The target is the DUF7662 domain-containing protein from Phenylobacterium sp.

Target sequence: MGKYDPLRAYLRRKRGEPVELSFDDLERILHALLPKGAQHHDWWSNDVADDAKTVQHHAWLDAGYEATLLPGERVSFRRRSPPA

Starting nanobody (numbered sequentially, as is the target): DVQLVESGGGLVNPGGSLRLSCAASGRIPSPVGMGWFRQAPGKEREFVVAILWGDLKYDAVSLEGRFTISRDNAKNTVYLQINSLRPEDTAVYYCASTDKPPKGLRGFIKALKYWGQGTLVTVSS

Modelled complex:
Amino acid sequence: MGKYDPLRAYLRRKRGEPVELSFDDLERILHALLPKGAQHHDWWSNDVADDAKTVQHHAWLDAGYEATLLPGERVSFRRRSPPA
Amino acid sequence: DVQLVESGGGLVNPGGSLRLSCAASGRIPSPVGMGWFRQAPGKEREFVVAILWGDLKYDAVSLEGRFTISRDNAKNTVYLQINSLRPEDTAVYYCASTDKPPKGLRGFIKALKYWGQGTLVTVSS
């Protein structure tokens, strides 16, 4: 089981609804403290080639979401738009 | 006041396992969180694992799940199980606690009040 799998499962249960979570919320879902890198926007990047994806990217991208780091240790998750 | 006493440290081979204990004594506020931290030479003290109210357990993603916390309420003791030991796990391991129920993991880490003296774990190379 991957470390970020609980986030993927949580987001799949949201069925595309917009979700905003604090780092505290995320850590409750993950049962783990986020790494220091999570403080940086590039950790939450959505434009990653499949062969360059890390384990955290799979958590929201595979659930059909894009992530955006917000001020104040918060993250917005919104449904990924299909290509035209 | 609360006293926290760690034990179980020592010299271990890479790939081995070790269990540390943290016994709490004195006037103990209930229900609080307890956790383990470590400090390697020349590094900042870092979070390892915690157990909060309701048996909620947290670790650190960077430690790849090799560290597990458990609690024996009858003995007022928490344990740290360390598996697949690596030379970089060499550190002084500290037990710590709050005097109030924390508001989540980050609140627990910010509100730590009681610290043990530490127990040294050395992983040979």

All structures and binding changes described here came from computational prediction, and none was measured.

## Mutant 1

With Tyr58Thr/Asp59Ser/Ile109Val made, the binder was predicted to bind far worse than the starting design, the first baseline. In CDR2, Tyr58 had packed against the target's Glu27, Arg28 and His31, while Asp59 had formed a salt bridge with Lys3 and backbone hydrogen bonds with His31 and Leu33. Ile109, in CDR3, had rested on Leu33. The mutant could not be placed reliably. Shrinking three contacting side chains probably removed too much surface, though their individual shares were unknown.

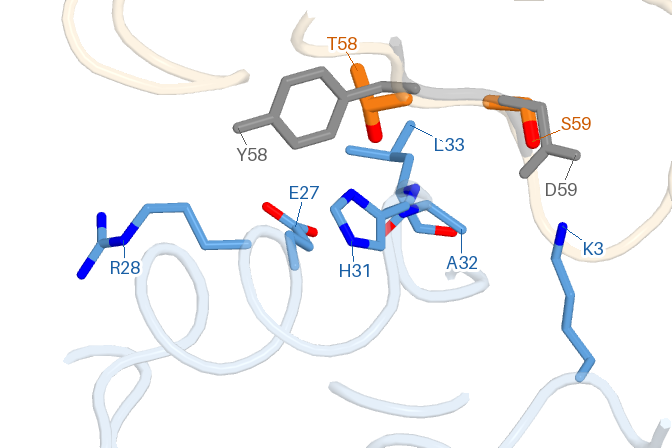
Tyr58Thr and Asp59Ser overlaid on the baseline pose near target Lys3, Glu27, Arg28, His31 and Leu33, with old side chains gray, new ones orange and target residues blue. Throughout, dashed lines are the polar contacts of just the one model drawn; only those that persist from model to model count as bonds in the text.

## Mutant 2

As I read the prediction, Asp59Met was a loss for binding, and it was dropped. Methionine could not replace the aspartate's salt bridge to target Lys3. It could in principle have kept the backbone hydrogen bonds, but no dependable pose emerged. A long, flexible, nonpolar side chain seemed a poor fit here.

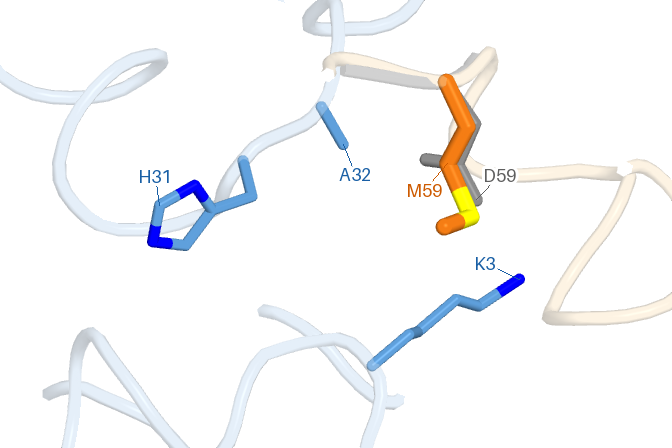
Asp59Met beside target Lys3, His31 and Ala32.

## Mutant 3

Swapping in Tyr58Lys/Asp59Asn left a much weaker predicted binder, with no settled binding mode. The binder gave up the ring that had lain against target Glu27, Arg28 and His31, along with the charge that had paired with Lys3. Lysine may also have been repelled by Arg28, but the two mutations could not be judged separately.

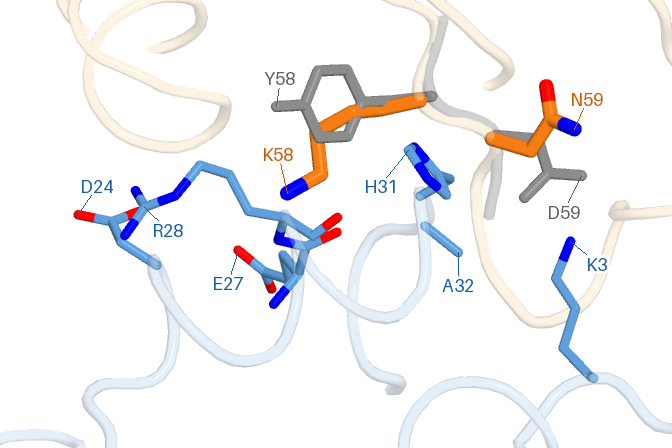
Tyr58Lys/Asp59Asn overlaid on the baseline pose near target Lys3, Glu27, Arg28 and His31.

## Mutant 4

The Leu105Phe/Arg106Lys mutant's affinity was estimated to be far below the baseline's. In CDR3, Leu105 had packed on target Leu33, and Arg106 had lain against Phe23 and Glu27, forming a salt bridge with the latter. The mutant's position was uncertain. Lysine kept the charge but lacked arginine's reach and flat guanidinium group, and phenylalanine may have crowded Leu33. Either could have accounted for the drop.

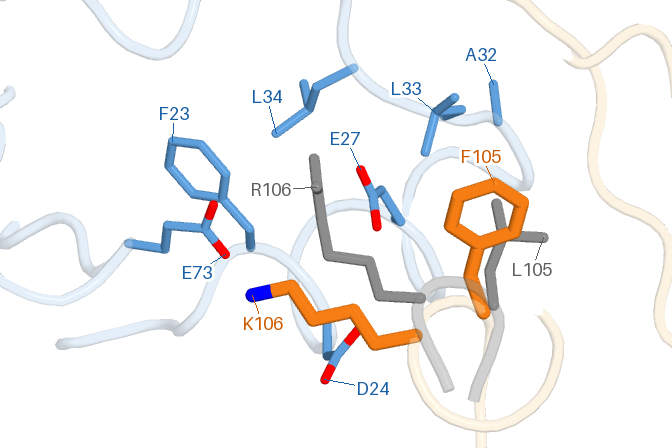
Leu105Phe/Arg106Lys overlaid on the baseline pose near target Phe23, Glu27, Leu33 and Glu73.

## Mutant 5

With Tyr58Phe in place, predicted binding was stronger, and this mutant became the baseline. Removing the hydroxyl left the ring packed steadily on target His31 alone, without the earlier contacts to Glu27 and Arg28. Elsewhere, the binder's Lys103 gained a backbone hydrogen bond to Arg28, and its Arg106 picked up packing on Leu33. The benefit may therefore have come from a small resettling that brought CDR3 closer.

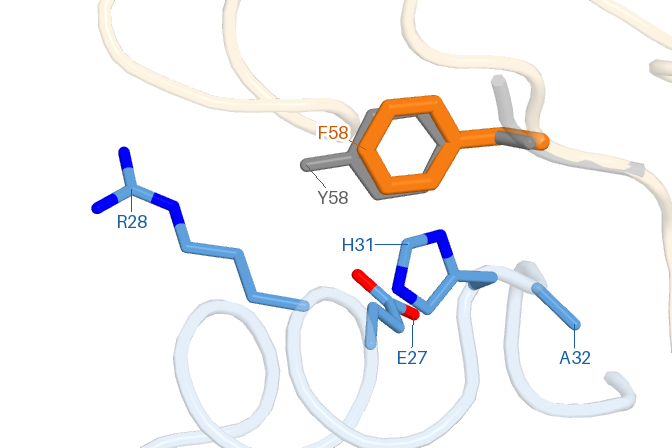
Tyr58Phe beside target Glu27, Arg28, His31 and Ala32.

## Mutant 6

Phe58Tyr/Pro102Val/Gly104Ala, modelled against the target, gave essentially no change in affinity, so the baseline stayed. Tyr58 reached target Glu27 as well as His31. In CDR3, Ala104 packed on Asp24, where glycine had only grazed Asp24 and Arg28, and position 102 made no lasting contact as either residue. The added packing may have been offset by two losses: the binder's Lys103 no longer bonded to Arg28, and its Arg106 gave up a salt bridge that the baseline had made with Glu73.

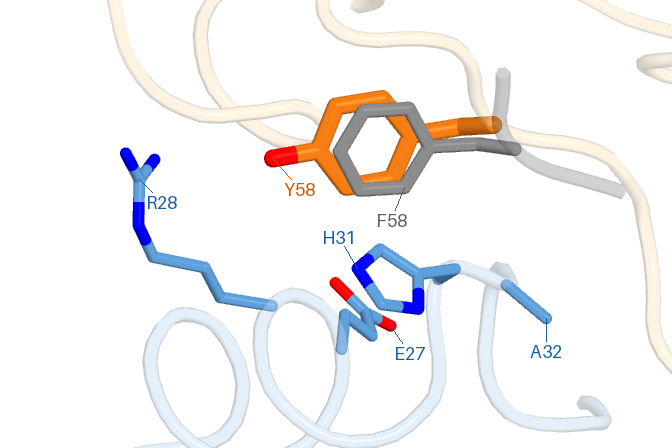
Phe58Tyr beside target Glu27, Arg28, His31 and Ala32.

## Mutant 7

With Gly104Ala made alone, the binder was expected to bind about equally well, and the mutation was not kept. The new methyl group sat against target Asp24, and the binder's Phe58 gained contact with Glu27, but its Arg106 again lost the salt bridge to Glu73. There was evidently room for alanine, without a net benefit.

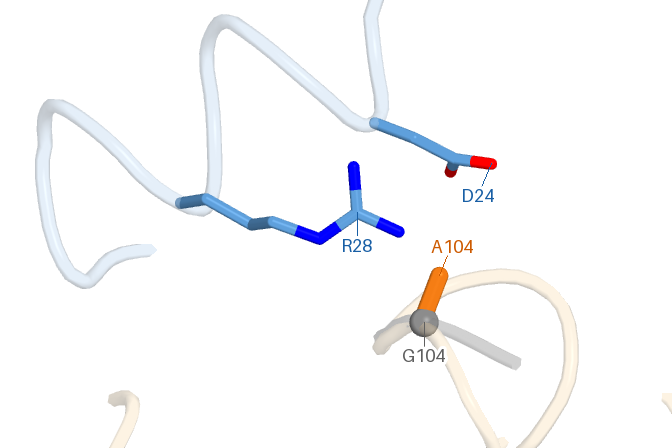
Gly104Ala beside target Asp24 and Arg28.

## Mutant 8

I took Asp59His/Pro102Val to be a large loss for predicted binding. In this baseline, Asp59 had held target His31 and Leu33 through backbone hydrogen bonds, with no steady salt bridge to Lys3, and Pro102 had made no consistent contact. No trustworthy pose was found. Replacing proline might have loosened CDR3, or histidine might have fitted poorly in this setting, but the contacts did not explain the drop.

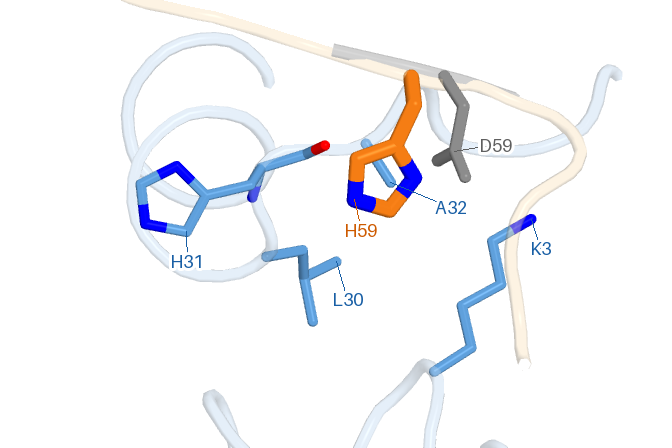
Asp59His beside target Lys3, Leu30, His31 and Ala32.

## Mutant 9

Swapping in Asp59His/Gly104Ala/Leu105Ile produced a stronger predicted binder, which became the baseline. His59 kept both backbone hydrogen bonds, added a hydrogen bond to the backbone of target His31, and packed on Ala32. Ala104 met Asp24, and Ile105 touched Glu27 as well as Leu33. The binder's Phe58 also gained Ala32, and its framework Val61 gained Ala32 and Pro35, while the Lys103 bond to Arg28 and the Arg106 bridge to Glu73 disappeared.

A closer fit around the target's His31 to Pro35 loop plausibly outweighed those losses. Ala104 had been neutral alone and His59 had been part of a large predicted loss, so the gain could be assigned only to the combination.

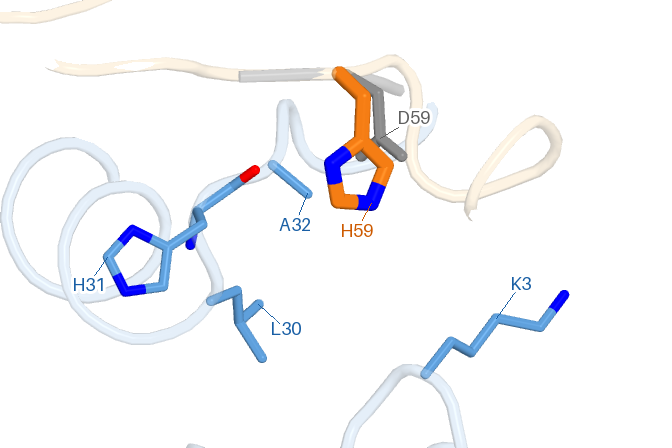
Asp59His beside target Lys3, Leu30, His31 and Ala32.

## Mutant 10

The estimated affinity of Phe58Leu/Lys110Arg was much lower than the baseline's, and its placement on the target was unresolved. Phe58 had spanned target Glu27, His31 and Ala32, whereas Lys110 in CDR3 had no regular contact. Losing the flat ring was the likelier cause, since leucine was still hydrophobic but differently shaped. An indirect effect of Arg110 remained possible.

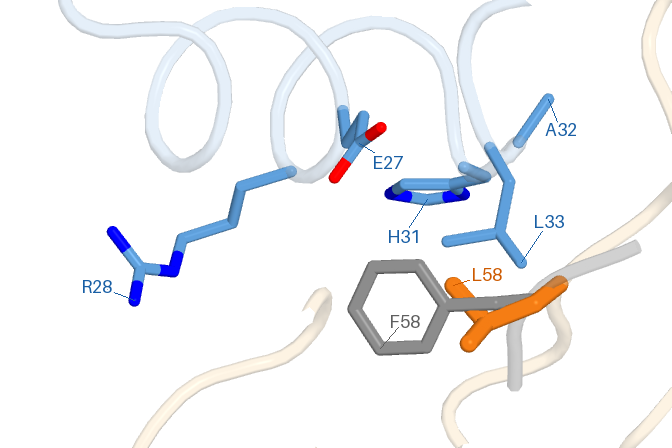
Phe58Leu beside target Glu27, His31 and Ala32.

## Mutant 11

With Ile105Leu/Ile109Val in place, modelled binding was far weaker than the baseline's. Both isoleucines had packed on target Leu33, and Ile105 had also reached Glu27. Although the mutations were conservative, the model lost a clear pose. Reshaping one side chain and shortening the other may have opened the hydrophobic cover over Leu33. Leu105 had been workable in earlier baselines, which cast some suspicion on Val109.

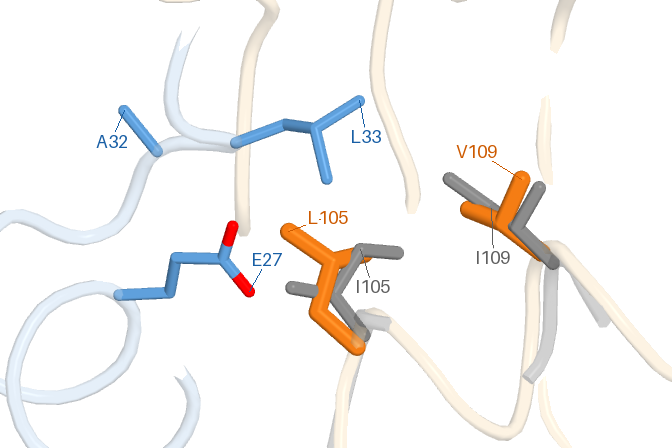
Ile105Leu/Ile109Val beside target Glu27, Ala32 and Leu33.

## Mutant 12

His59Asp/Ile109Leu, evaluated against the target, showed a loss in predicted affinity and was set aside. Asp59 retained the backbone pairing with target His31 and Leu33, but lost histidine's extra hydrogen bond and its packing on Ala32. Leu109 still touched Leu33. The visible losses were at position 59, supporting histidine in this background, though leucine may also have fitted less well.

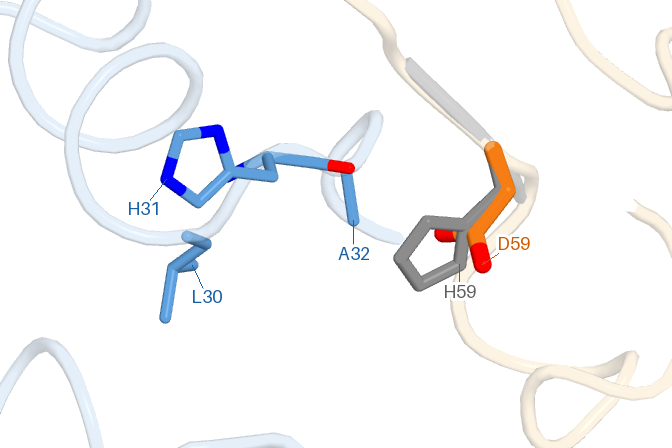
His59Asp beside target Leu30, His31 and Ala32.

## Mutant 13

Once Phe58Tyr/Pro102Val was made, the binder was predicted to bind better, and both mutations entered the baseline. Tyr58 packed on the same target residues as phenylalanine had, Glu27, His31 and Ala32, and Val102 stayed clear of steady contact, so the contacts offered no explanation. The result differed from mutant 6 only in carrying His59 and Ile105, suggesting that the value of this pair depended on its neighbors.

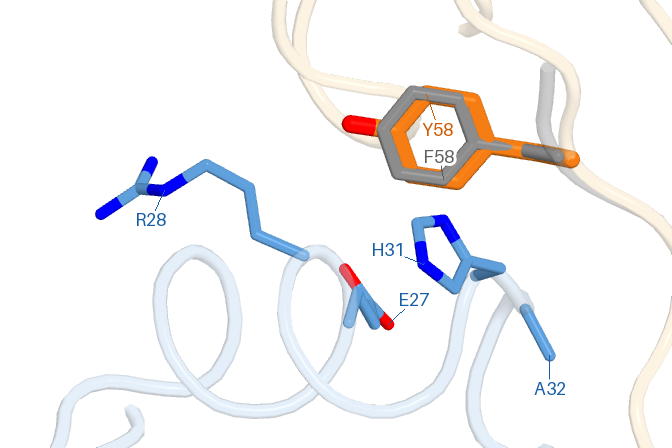
Phe58Tyr beside target Glu27, His31 and Ala32.

## Mutant 14

To my eye, Tyr58Thr/Arg106His was a severe loss for computed binding. Tyr58 had covered target Glu27, His31 and Ala32, and Arg106 had packed on Phe23, Glu27 and Leu33 while forming its salt bridge with Glu27. The mutant had no convincing pose. Threonine was much smaller than tyrosine, and histidine was shorter than arginine and mostly uncharged, so both loops probably lost their hold around Glu27.

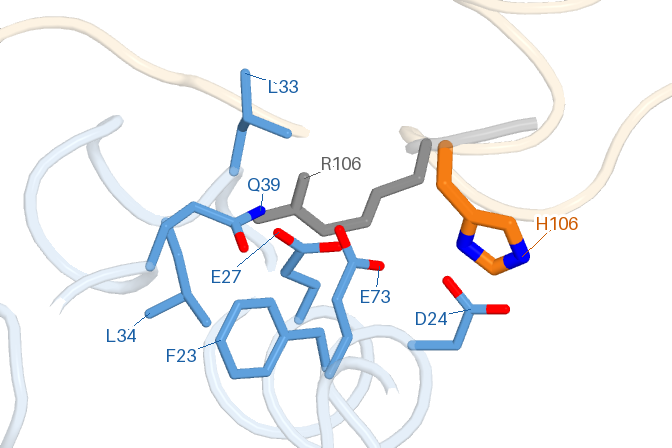
Arg106His overlaid on the baseline pose near target Phe23, Glu27, Leu33 and Glu73.

## Mutant 15

Swapping in Tyr58Leu/Ala104Tyr/Arg106His left a far weaker binder by prediction, again without a reliable pose. The binder lost its ring at 58 and its arginine at 106, and a bulky tyrosine replaced the methyl group that had touched target Asp24. Crowding there was plausible, but the other two mutations could have explained the result without it.

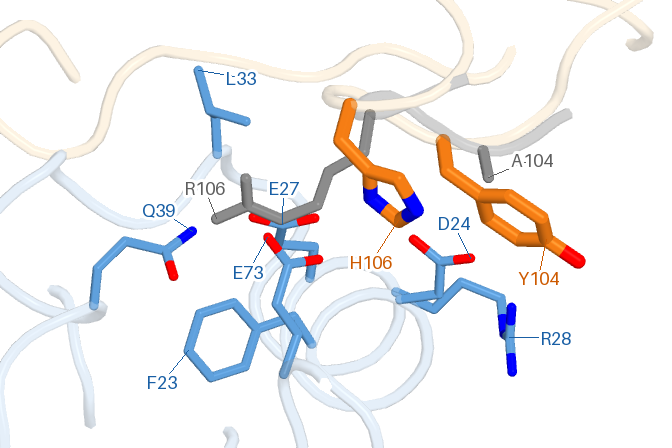
Ala104Tyr and Arg106His overlaid on the baseline pose near target Phe23, Asp24, Glu27 and Arg28.

## Mutant 16

The affinity of Lys57Asn/Tyr58Ser was estimated to be far below that of the baseline. Lys57, in CDR2, had only brushed target His31, while Tyr58 had packed against it, Glu27 and Ala32. The model could not settle on a complex. Serine presumably left the ring's space empty, with its hydroxyl no substitute for the packing, although Asn57 was not tested alone.

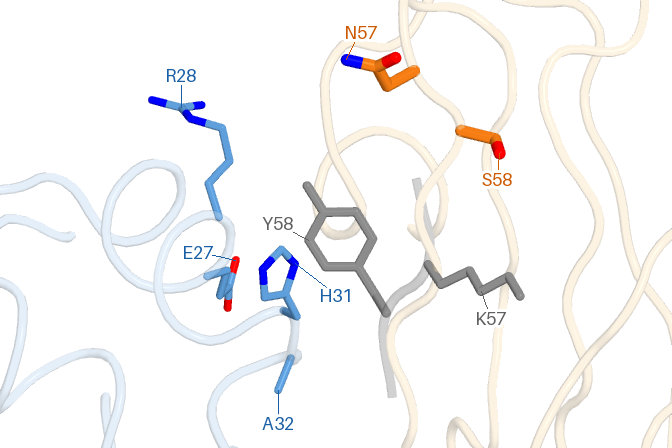
Lys57Asn/Tyr58Ser overlaid on the baseline pose near target Glu27, His31 and Ala32.

## Mutant 17

With Val32Asn/Leu56Ile in place, predicted binding was about the same, and the baseline was retained. Neither the binder's position 32 in CDR1 nor its position 56 in CDR2 held a steady target contact before or after, which was consistent with their tolerance of these mutations.

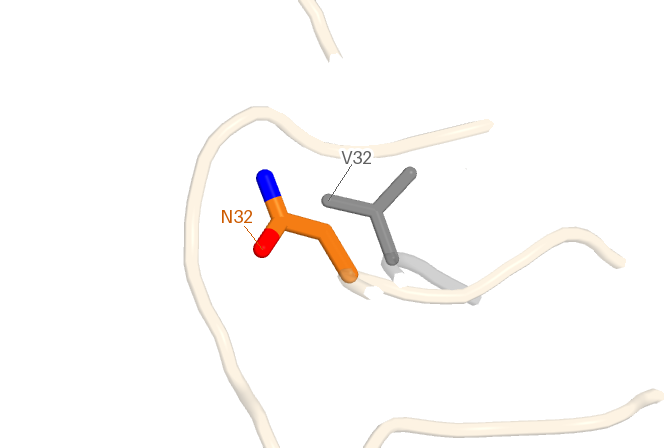
Val32Asn, with no target residue close enough to be drawn.

## The final design and what the target favored

Mutant 13 was the best overall, differing from the start by Asp59His/Pro102Val/Gly104Ala/Leu105Ile. It was predicted to bind far better than the starting nanobody, with moderate confidence in the modelled interface.

Final sequence: DVQLVESGGGLVNPGGSLRLSCAASGRIPSPVGMGWFRQAPGKEREFVVAILWGDLKYHAVSLEGRFTISRDNAKNTVYLQINSLRPEDTAVYYCASTDKPVKAIRGFIKALKYWGQGTLVTVSS

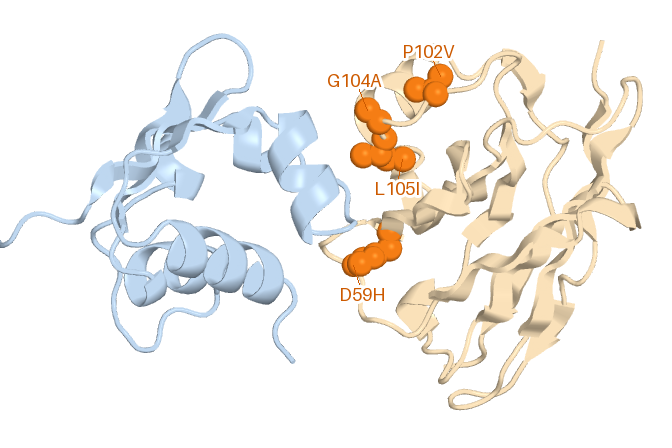
The whole final complex, with the target pale blue, the binder pale orange and side chains that differ from the start as orange spheres.

The predictions favored a binder that gripped the target's helical face at Phe23, Asp24 and Glu27 together with the adjoining His31 to Pro35 loop. In CDR2, that meant an aromatic ring at 58, with the choice of tyrosine or phenylalanine depending on context, and backbone pairing from 59 to target His31 and Leu33. Histidine at 59 added a hydrogen bond and packing, and was favored in the company of Ala104 and Ile105.

In CDR3, the predictions favored isoleucines at 105 and 109, covering target Leu33 along with framework Phe47, and arginine at 106 for both packing and the salt bridge to Glu27. A small alanine at 104 fitted against Asp24. Two more framework residues contributed in the final model, though neither was varied: Val61 packed on target Lys3, Tyr4, Ala32 and Pro35 and paired with the backbone of Leu33, and Glu44 formed a salt bridge with Lys36.

The changes to avoid were a nonaromatic residue at 58, lysine or histidine at 106, and valine at 109. Every mutant carrying one was predicted to bind far worse, although each also carried other mutations. Methionine at 59 was unfavorable on its own. Because the same mutations fared differently in different backgrounds, the predictions supported judging positions 58, 59 and 102 to 105 together.